The target was a bacterial murein hydrolase activator of the EnvC family.

Target sequence: GIDLTAFAGMTVHAAAPGRVLFAGTEPGRFGQLIVIDHGGGWATAYAYLGKVSVREGQQVARGADIARIGSSGEATRPTLHFELRKDNVP

Starting antibody Fv, numbered sequentially along each chain: VH: QVQLQQPGAELVKPGASVKLSCKASGYTYNILNPNWVKQRPGQGLEWIGNILAFFNYAHYNEKFKNKATLTVDTSSSTAYMQLSSLTSDDSAVYYCANGVSGPFYWGQGTLVTVSA VL: DIVMTQAAPSVPVTPGESVSISCRSSKSLLDSNGNNQLYWFLQRPGQSPQLLIYRASNRFSGVPDRFSGSGSGTAFTLRISRVEAEDVGVYYCLQSLEVPLTFGAGTKLELK

Co-folded model of the target and the binder:
Amino acid sequence: GIDLTAFAGMTVHAAAPGRVLFAGTEPGRFGQLIVIDHGGGWATAYAYLGKVSVREGQQVARGADIARIGSSGEATRPTLHFELRKDNVP
Amino acid sequence: QVQLQQPGAELVKPGASVKLSCKASGYTYNILNPNWVKQRPGQGLEWIGNILAFFNYAHYNEKFKNKATLTVDTSSSTAYMQLSSLTSDDSAVYYCANGVSGPFYWGQGTLVTVSA
Amino acid sequence: DIVMTQAAPSVPVTPGESVSISCRSSKSLLDSNGNNQLYWFLQRPGQSPQLLIYRASNRFSGVPDRFSGSGSGTAFTLRISRVEAEDVGVYYCLQSLEVPLTFGAGTKLELK
């Protein structure tokens, strides 16, 4: 995964179209978390988020506003943790 | 339909290890968040830990950090918990519980009996 | 760790009565999205736990509407209207705001 330093409140956008598999509070390391299934075995995850703007099951377009940058979970400053997976391979 | 299948019982000797399985069917496993829960006879529920399959990342209750190891095999949609260095205190029913947003669906549990 | 307290270890009830079961947390369970990360489960004798209520007030699929959850922050209530014999068992609350996830000690619903 990749940690990107940012400003709190900046908009987080979906990397590709897909269906939201998880949106909410991860009680451990990742804090506010979104996971999107893009099909074909591809998925993305967005962690350490602030305000989450999507819900589980929601369809999103590429570039859709899905959250704000925050510092939830184990982040100590405004940060986006981003992961891209194909068939559970980073 | 979503189902979590666990073996009904395991009889093991003190000092040994056991690897408990939890097989999911009815949806894609790699989007799952299996949790493991211990219940001693006549007692309450105690969270052991979970594994976030997407991240291959496990969280452990500190009490179980040196007792339990959580893994997942996405190809078989099966979560595993290995319990090591077994003692009589480890005799309990062990549940797996899974769901996108939390422990929504529960297996029937595996009764682990540690006996000489 | 967040401590979950179910003050009543048991609650006697007559079928047809309504009952409330309480759960308190040592810390607010309200997350930054405005959701209370609080779950209610029923464990009937000899069975695994089953989910009744998620995020404090949402009834899980297949759960009869006589079960309802309420509360926010540190105080939560499960209400069972018109109790039936099949409702006997132990009711647990669970917080999922922070690891380690923690259960209350349980409240046993018993027929009088």
């Amino acid at each position: 995964g990749i940690d990107l330093t940012a400003f709190a409140g900046m908009t987080v956008h979906a990397a590709a179209p897909g269906r939201v598999l998880f949106a909410g509070t991860e009680p451990g390391r990742f804090g506010q978390l979104i996971v999107i299934d893009h099909g074909g075995g591809w998925a993305t995850a967005y962690a350490y988020l602030g305000k989450v703007s999507v819900r589980e099951g929601q369809q999103v377009a590429r570039g859709a506003d899905i959250a704000r940058i925050g510092s939830s979970g184990e982040a100590t400053r405004p940060t986006l943790h981003f992961e891209l997976r194909k068939d559970n391979v980073p | 339909q979503v189902q979590l299948q666990q073996p009904g019982a395991e009889l093991v000797k003190p000092g040994a290890s056991v690897k408990l399985s939890c097989k999911a069917s009815g949806y894609t496993y790699n989007i799952l968040n299996p949790n493991w829960v211990k219940q001693r006879p006549g007692q309450g529920l105690e969270w052991i830990g979970n594994i976030l399959a997407f991240f291959n990342y496990a969280h452990y209750n500190e009490k179980f950090k040196n007792k339990a190891t959580l893994t997942v095999d996405t190809s078989s949609s099966t979560a595993y918990m290995q319990l090591s260095s077994l003692t009589s205190d480890d005799s309990a029913v062990y549940y797996c519980a899974n769901g996108v947003s939390g422990p929504f669906y529960w297996g029937q549990g595996t009764l682990v009996t540690v006996s000489a | 760790d967040i401590v979950m307290t179910q003050a009543a270890p048991s609650v006697p009830v007559t079928p047809g009565e309504s009952v409330s079961i309480s759960c308190r947390s040592s810390k607010s369970l309200l997350d930054s999205n405005g959701n209370n990360q609080l779950y209610w489960f029923l464990q009937r004798p000899g069975q695994s736990p089953q989910l009744l209520i998620y995020r404090a007030s949402n009834r899980f699929s297949g759960v009869p509407d006589r079960f309802s959850g309420s509360g926010s922050g540190t105080a939560f209530t499960l209400r069972i209207s018109r109790v039936e014999a099949e409702d006997v068992g132990v009711y647990y609350c669970l917080q999922s705001l922070e690891v380690p996830l923690t259960f209350g000690a349980g409240t046993k619903l018993e027929l009088k």

All structures and binding outcomes here were computed, and none was measured.

## Design 1

With VH V100I + VL S32P, predicted affinity rose. VH Ile100 kept the valine's contact with target Phe22 and also reached Leu21, while VL Pro32 settled against target Gln32, which the serine had only grazed. Either gain in packing could have helped, and the pair became the incumbent.

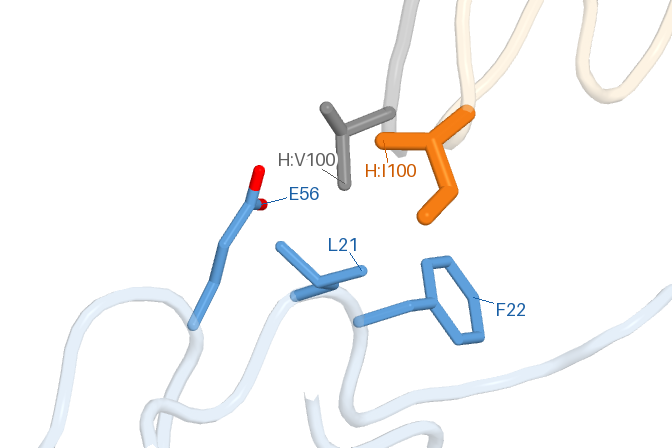
VH V100I beside target Leu21, Phe22 and Glu56, with the old side chain gray, the new one orange and the target blue. Dashes in these pictures mark polar contacts in a single prediction; a bond that most other predictions lack is treated as absent in the text.

## Design 2

VH F104K + VL S96A ranked higher, and both were kept. VH Lys104 brought a positive charge near target Glu56, a plausible attraction, and VL Ala96 brushed target Thr25 and Pro27. The pose shifted too: VH Ser101 moved its hydrogen bond from target Glu56 to the Thr25 backbone, and VH Ile100 reached target Glu26.

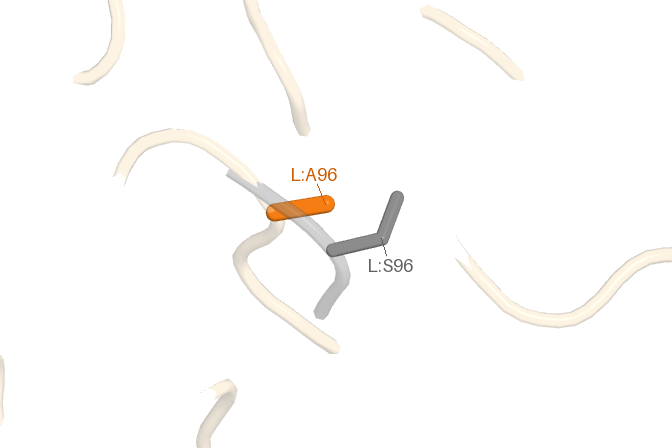
VL S96A, with no target residue close enough to draw.

## Design 3

VH F55Y + VH I100V + VL V99L was predicted to weaken binding greatly. VH Tyr55 traded target Ala45 for His81, its hydroxyl perhaps unwelcome in a partly hydrophobic site. VL Leu99 lost the backbone hydrogen bond to target Pro27, whereas VH Val100 kept the isoleucine's partners.

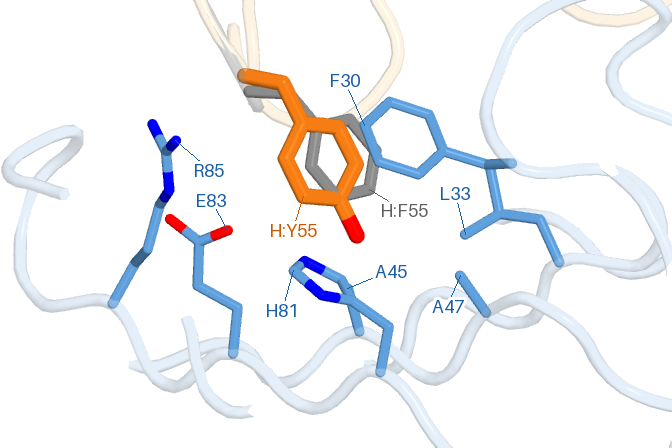
VH F55Y among target Phe30, Leu33, Ala45, His81 and Glu83.

## Design 4

VH S101Y + VL V99I + VL L101Y ranked far below the incumbent. VH Tyr101 bonded to target Glu56 instead of the Thr25 backbone. VL Ile99 lost its backbone bond to target Pro27, and VL Asp31 its bond to target Thr25. The added bulk may have pushed these partners out of register.

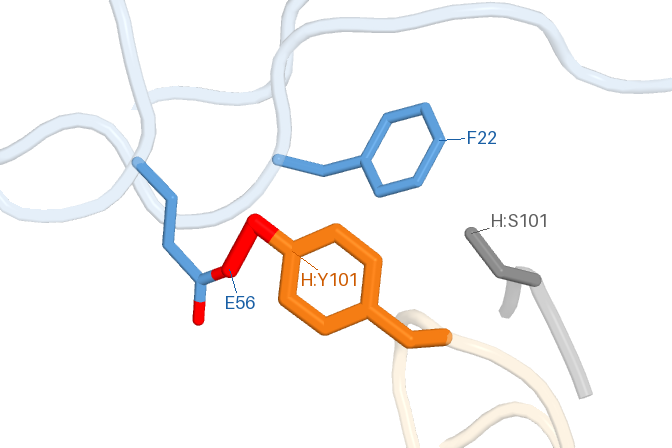
VH S101Y near target Phe22 and Glu56, with the old binder laid onto the new pose.

## Design 5

With VH F54H + VH F55M + VL E98D, predicted affinity fell steeply. VH Phe54 had covered the target strand from Ala43 to Ala45. The smaller, more polar histidine left it, and a new hydrogen bond to target Asn88 apparently did not compensate. VH Met55 also lost target Leu33.

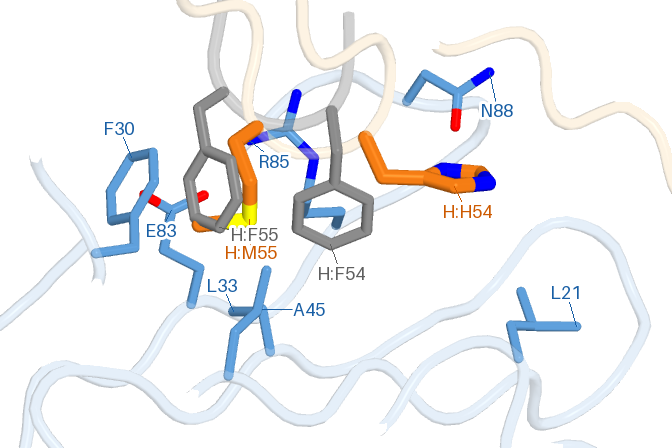
VH F54H + VH F55M with target Phe30, Leu33, Ala45, Arg85 and Asn88.

## Design 6

For VH F55Y + VH K104Y + VL L97R, predicted binding was much weaker. VH Tyr55 again lost target Ala45, and VH Tyr104 removed the charge near target Glu56. VL Arg97 stayed peripheral, but VH Ser101 lost its bond to the target's Thr25 backbone, leaving several possible causes.

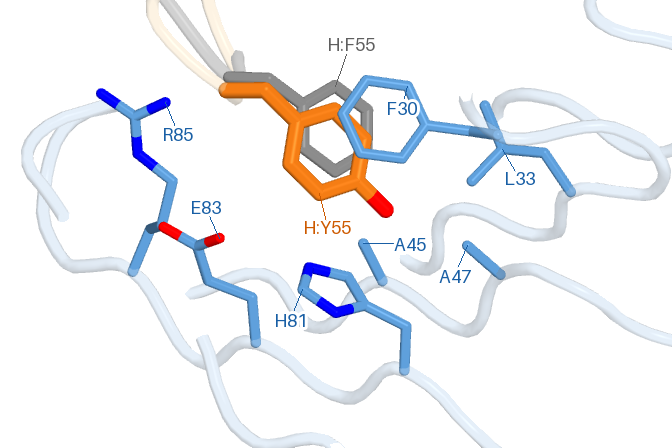
VH F55Y surrounded by target Phe30, Leu33, Ala45 and Glu83.

## Design 7

VL N35D + VL L97I ranked about level with the incumbent, which stayed. VL residue 35 had no steady contact in either form, and VL Ile97 skimmed target Thr25 and Pro27 as the leucine had.

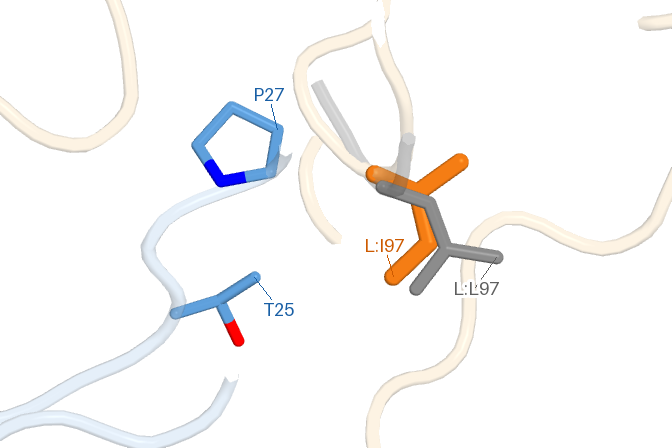
VL L97I beside target Thr25 and Pro27.

## Design 8

VH F55S + VL L101I ranked lower. The serine kept target Phe30 but lost Leu33, Ala45 and Glu83, and nearby VH Tyr57 came away from target Phe30. VL Ile101 still lay against target Pro27, so the missing ring seemed the likelier cause.

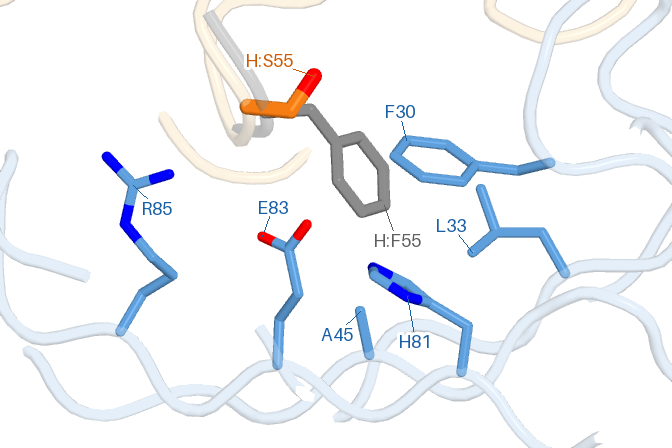
VH F55S facing target Phe30, Leu33, Ala45 and Glu83.

## Design 9

After VH L52I + VH I100P + VL D31E, predicted affinity fell sharply. VH Ile52 kept the same partners, but VH Pro100 lost target Glu26 and VH Ser101 lost its bond to target Thr25, suggesting that proline reshaped CDR-H3. VL Glu31 gained a hydrogen bond to target Gln32 as VL Asn33 gave up its own.

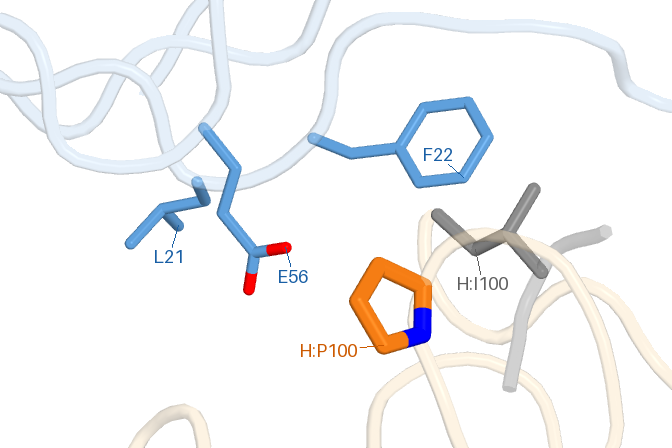
VH I100P near target Leu21, Phe22 and Glu56, with the old binder laid onto the new pose.

## Design 10

VH I31Q + VL L97I left predicted binding essentially unchanged, and neither was kept. VH Gln31 lost the isoleucine's contact with target Leu21, and VL Asn33 its bond to target Gln32, so these contacts looked dispensable here.

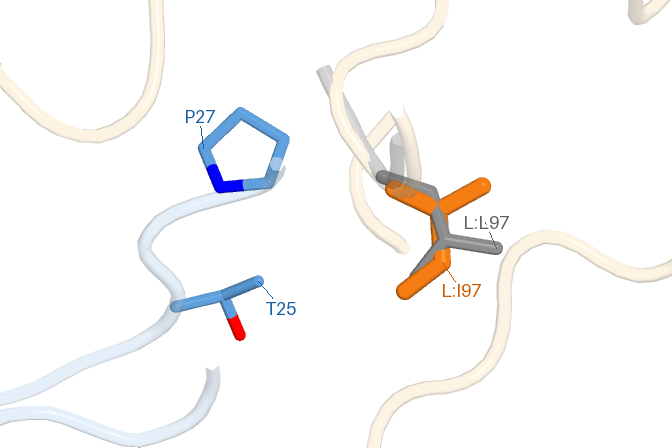
VL L97I next to target Thr25 and Pro27.

## Design 11

VH S101N + VL L97P ranked far lower. VH Asn101 stayed against target Phe22 but lacked the serine's bond to the Thr25 backbone, and VL Gln37 also lost a bond to that residue. VL residue 97 made little contact either way, though proline could have strained CDR-L3.

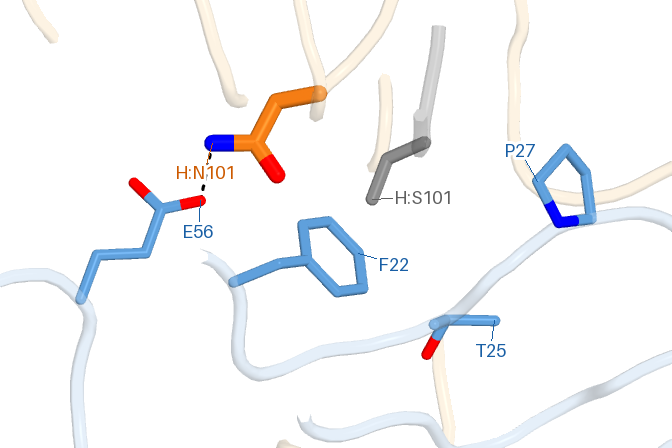
VH S101N with target Phe22, Thr25, Pro27 and Glu56.

## Design 12

VH S101P + VL N33S was predicted to weaken binding. VH Pro101 rested on target Thr25 and Pro27 but could not donate a hydrogen bond. The shorter VL Ser33 kept its bond to the target's Val52 backbone while losing Gln32 and Lys51.

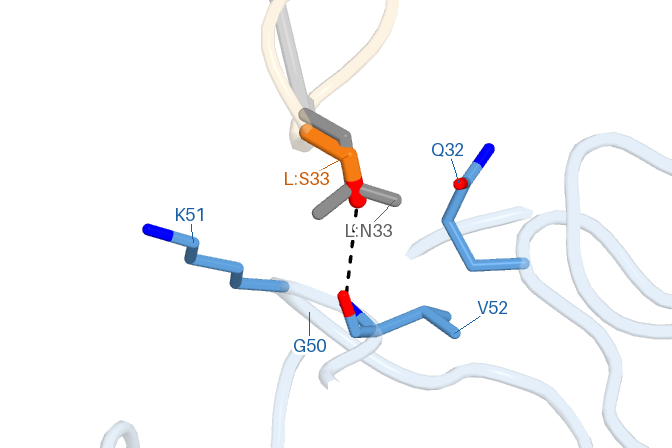
VL N33S near target Gln32, Lys51 and Val52.

## Design 13

With VH N30A + VH I31Q + VH G102P, predicted binding was stronger, and this became the incumbent. VH Ala30 lightly met target Leu21, Val35 and Ala43, and VH Gln31 now retained target Leu21. Neighbouring VH Tyr29 gained hydrogen bonds to the target backbone at Gly41 and Arg85, perhaps because CDR-H1 resettled. VH Pro102 made no steady contact but may have stiffened CDR-H3. No single replacement could be credited.

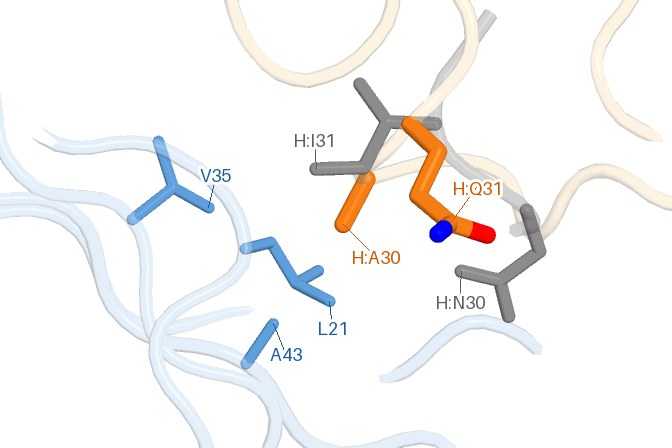
VH N30A + VH I31Q by target Leu21, Val35 and Ala43, with the old binder laid onto the new pose.

## Design 14

VH H59P + VH I100L + VH S101K ranked far below the new incumbent. VH Pro59 lost the histidine's contact with target Gly28 and its bond to the Arg29 backbone, although VH Tyr57 picked up such a bond. VH Leu100 lost target Glu26, and VH Tyr29 its new hydrogen bonds. VH Lys101 still bonded to target Thr25.

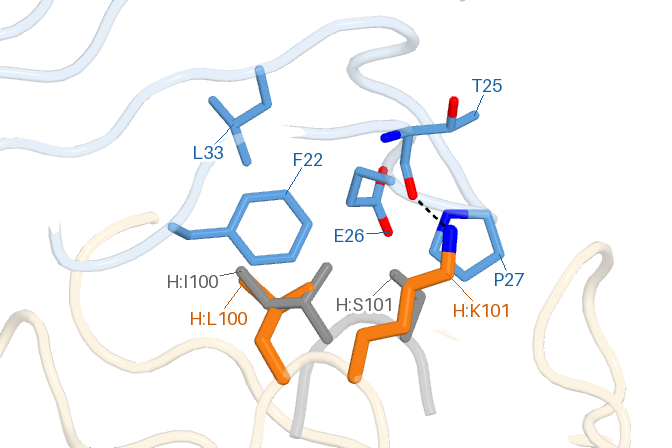
VH I100L + VH S101K against target Phe22, Thr25, Glu26 and Pro27.

## Design 15

With VH Y57Q + VH S101A + VL N33E, predicted affinity fell. VH Gln57 exchanged packing against target Arg29 for a hydrogen bond, and VH Ala101 had no hydroxyl to offer target Thr25. VL Glu33 touched target Lys51 but gave up the bonds to Gln32 and Val52.

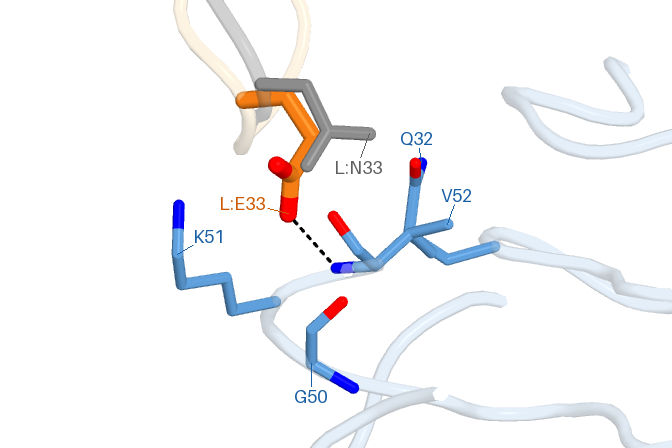
VL N33E beside target Gln32, Lys51 and Val52.

## Design 16

VH T28S + VH F54M + VL P32I ranked lower. VH Met54 covered much of the phenylalanine's patch, VL Ile32 still met target Gln32, and VH Ser28 lost only a glancing contact. VH Tyr29 exchanged its backbone partners, target Gly41 and Arg85, for Trp42, but the contacts gave no clear explanation.

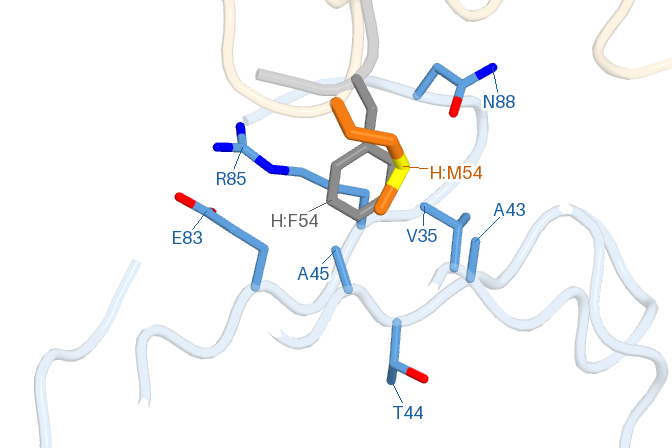
VH F54M over target Val35, Ala43, Thr44, Ala45 and Arg85.

## Design 17

VH L52E + VH Y57K + VL D31G made predicted binding far weaker. VH Glu52 sat close to target Glu26 and VH Lys57 close to target Arg29, probably adding repulsion where neutral side chains had packed. VL Gly31 also lost the hydrogen bond to target Thr25.

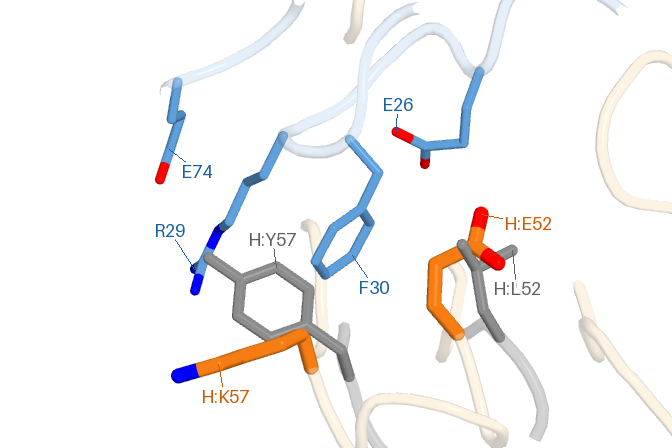
VH L52E + VH Y57K with target Glu26, Arg29, Phe30 and Glu74.

## Design 18

VH S101Q + VL N33L + VL E98F ranked below the incumbent. VH Gln101 preserved the bond to target Thr25, but VL Leu33 could only lean on target Gln32 and Val52, where asparagine had hydrogen-bonded. Next to the new phenylalanine, VL Val99 lost its backbone bond to target Pro27.

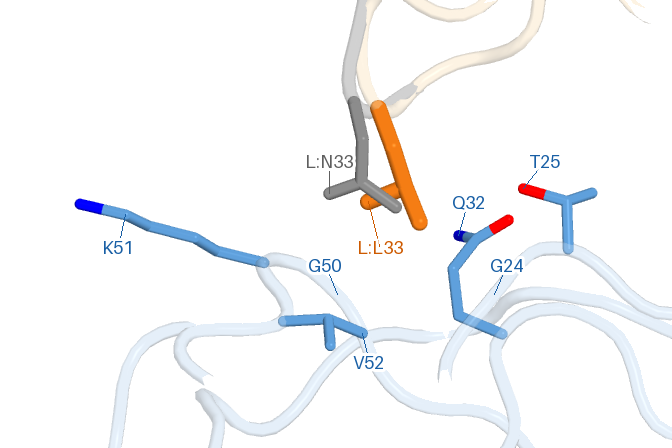
VL N33L among target Gly24, Gln32 and Val52.

## What the predictions favored

Design 13 was the best overall and ranked far above the start, carrying VH N30A + I31Q + V100I + G102P + F104K and VL S32P + S96A.

Final sequence: VH: QVQLQQPGAELVKPGASVKLSCKASGYTYAQLNPNWVKQRPGQGLEWIGNILAFFNYAHYNEKFKNKATLTVDTSSSTAYMQLSSLTSDDSAVYYCANGISPPKYWGQGTLVTVSA VL: DIVMTQAAPSVPVTPGESVSISCRSSKSLLDPNGNNQLYWFLQRPGQSPQLLIYRASNRFSGVPDRFSGSGSGTAFTLRISRVEAEDVGVYYCLQALEVPLTFGAGTKLELK

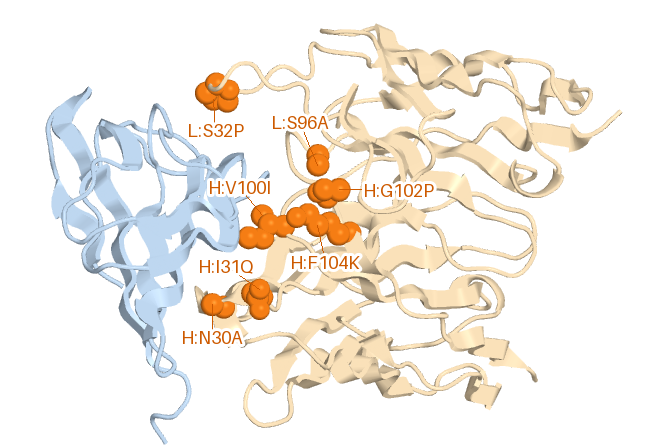
The final complex, with the target pale blue, the binder pale orange and the replaced side chains as orange spheres.

Because replacements always came in groups, preferences at single positions were inferences. The predictions favored phenylalanine at VH 54 and 55, covering target Ala43 to Ala45, Phe30 and Leu33. Beside them, neutral VH Leu52 and Tyr57, together with VH His59, held the target loop from Glu26 to Phe30. Aliphatic side chains suited VH 100 against target Phe22, and VL 99 and 101 against target Pro27, while VL Pro32 rested on target Gln32.

Around this packing, the predictions favored well-placed polar groups. VH Tyr29 bonded to the target backbone at Gly41 and Arg85, small VH Ser101 and VL Asp31 to target Thr25, and VL Asn33 to target Gln32 and Val52. VH Lys104 ended in a salt bridge with target Glu56.

They disfavored designs that put like charges beside target Glu26 or Arg29, changed the rings at VH 54 or 55, replaced VH Ser101, or broke the VL Val99 backbone bond to target Pro27. Proline depended on its site: it accompanied predicted gains at VL 32 and VH 102, but losses at VH 59, 100 and 101 and VL 97.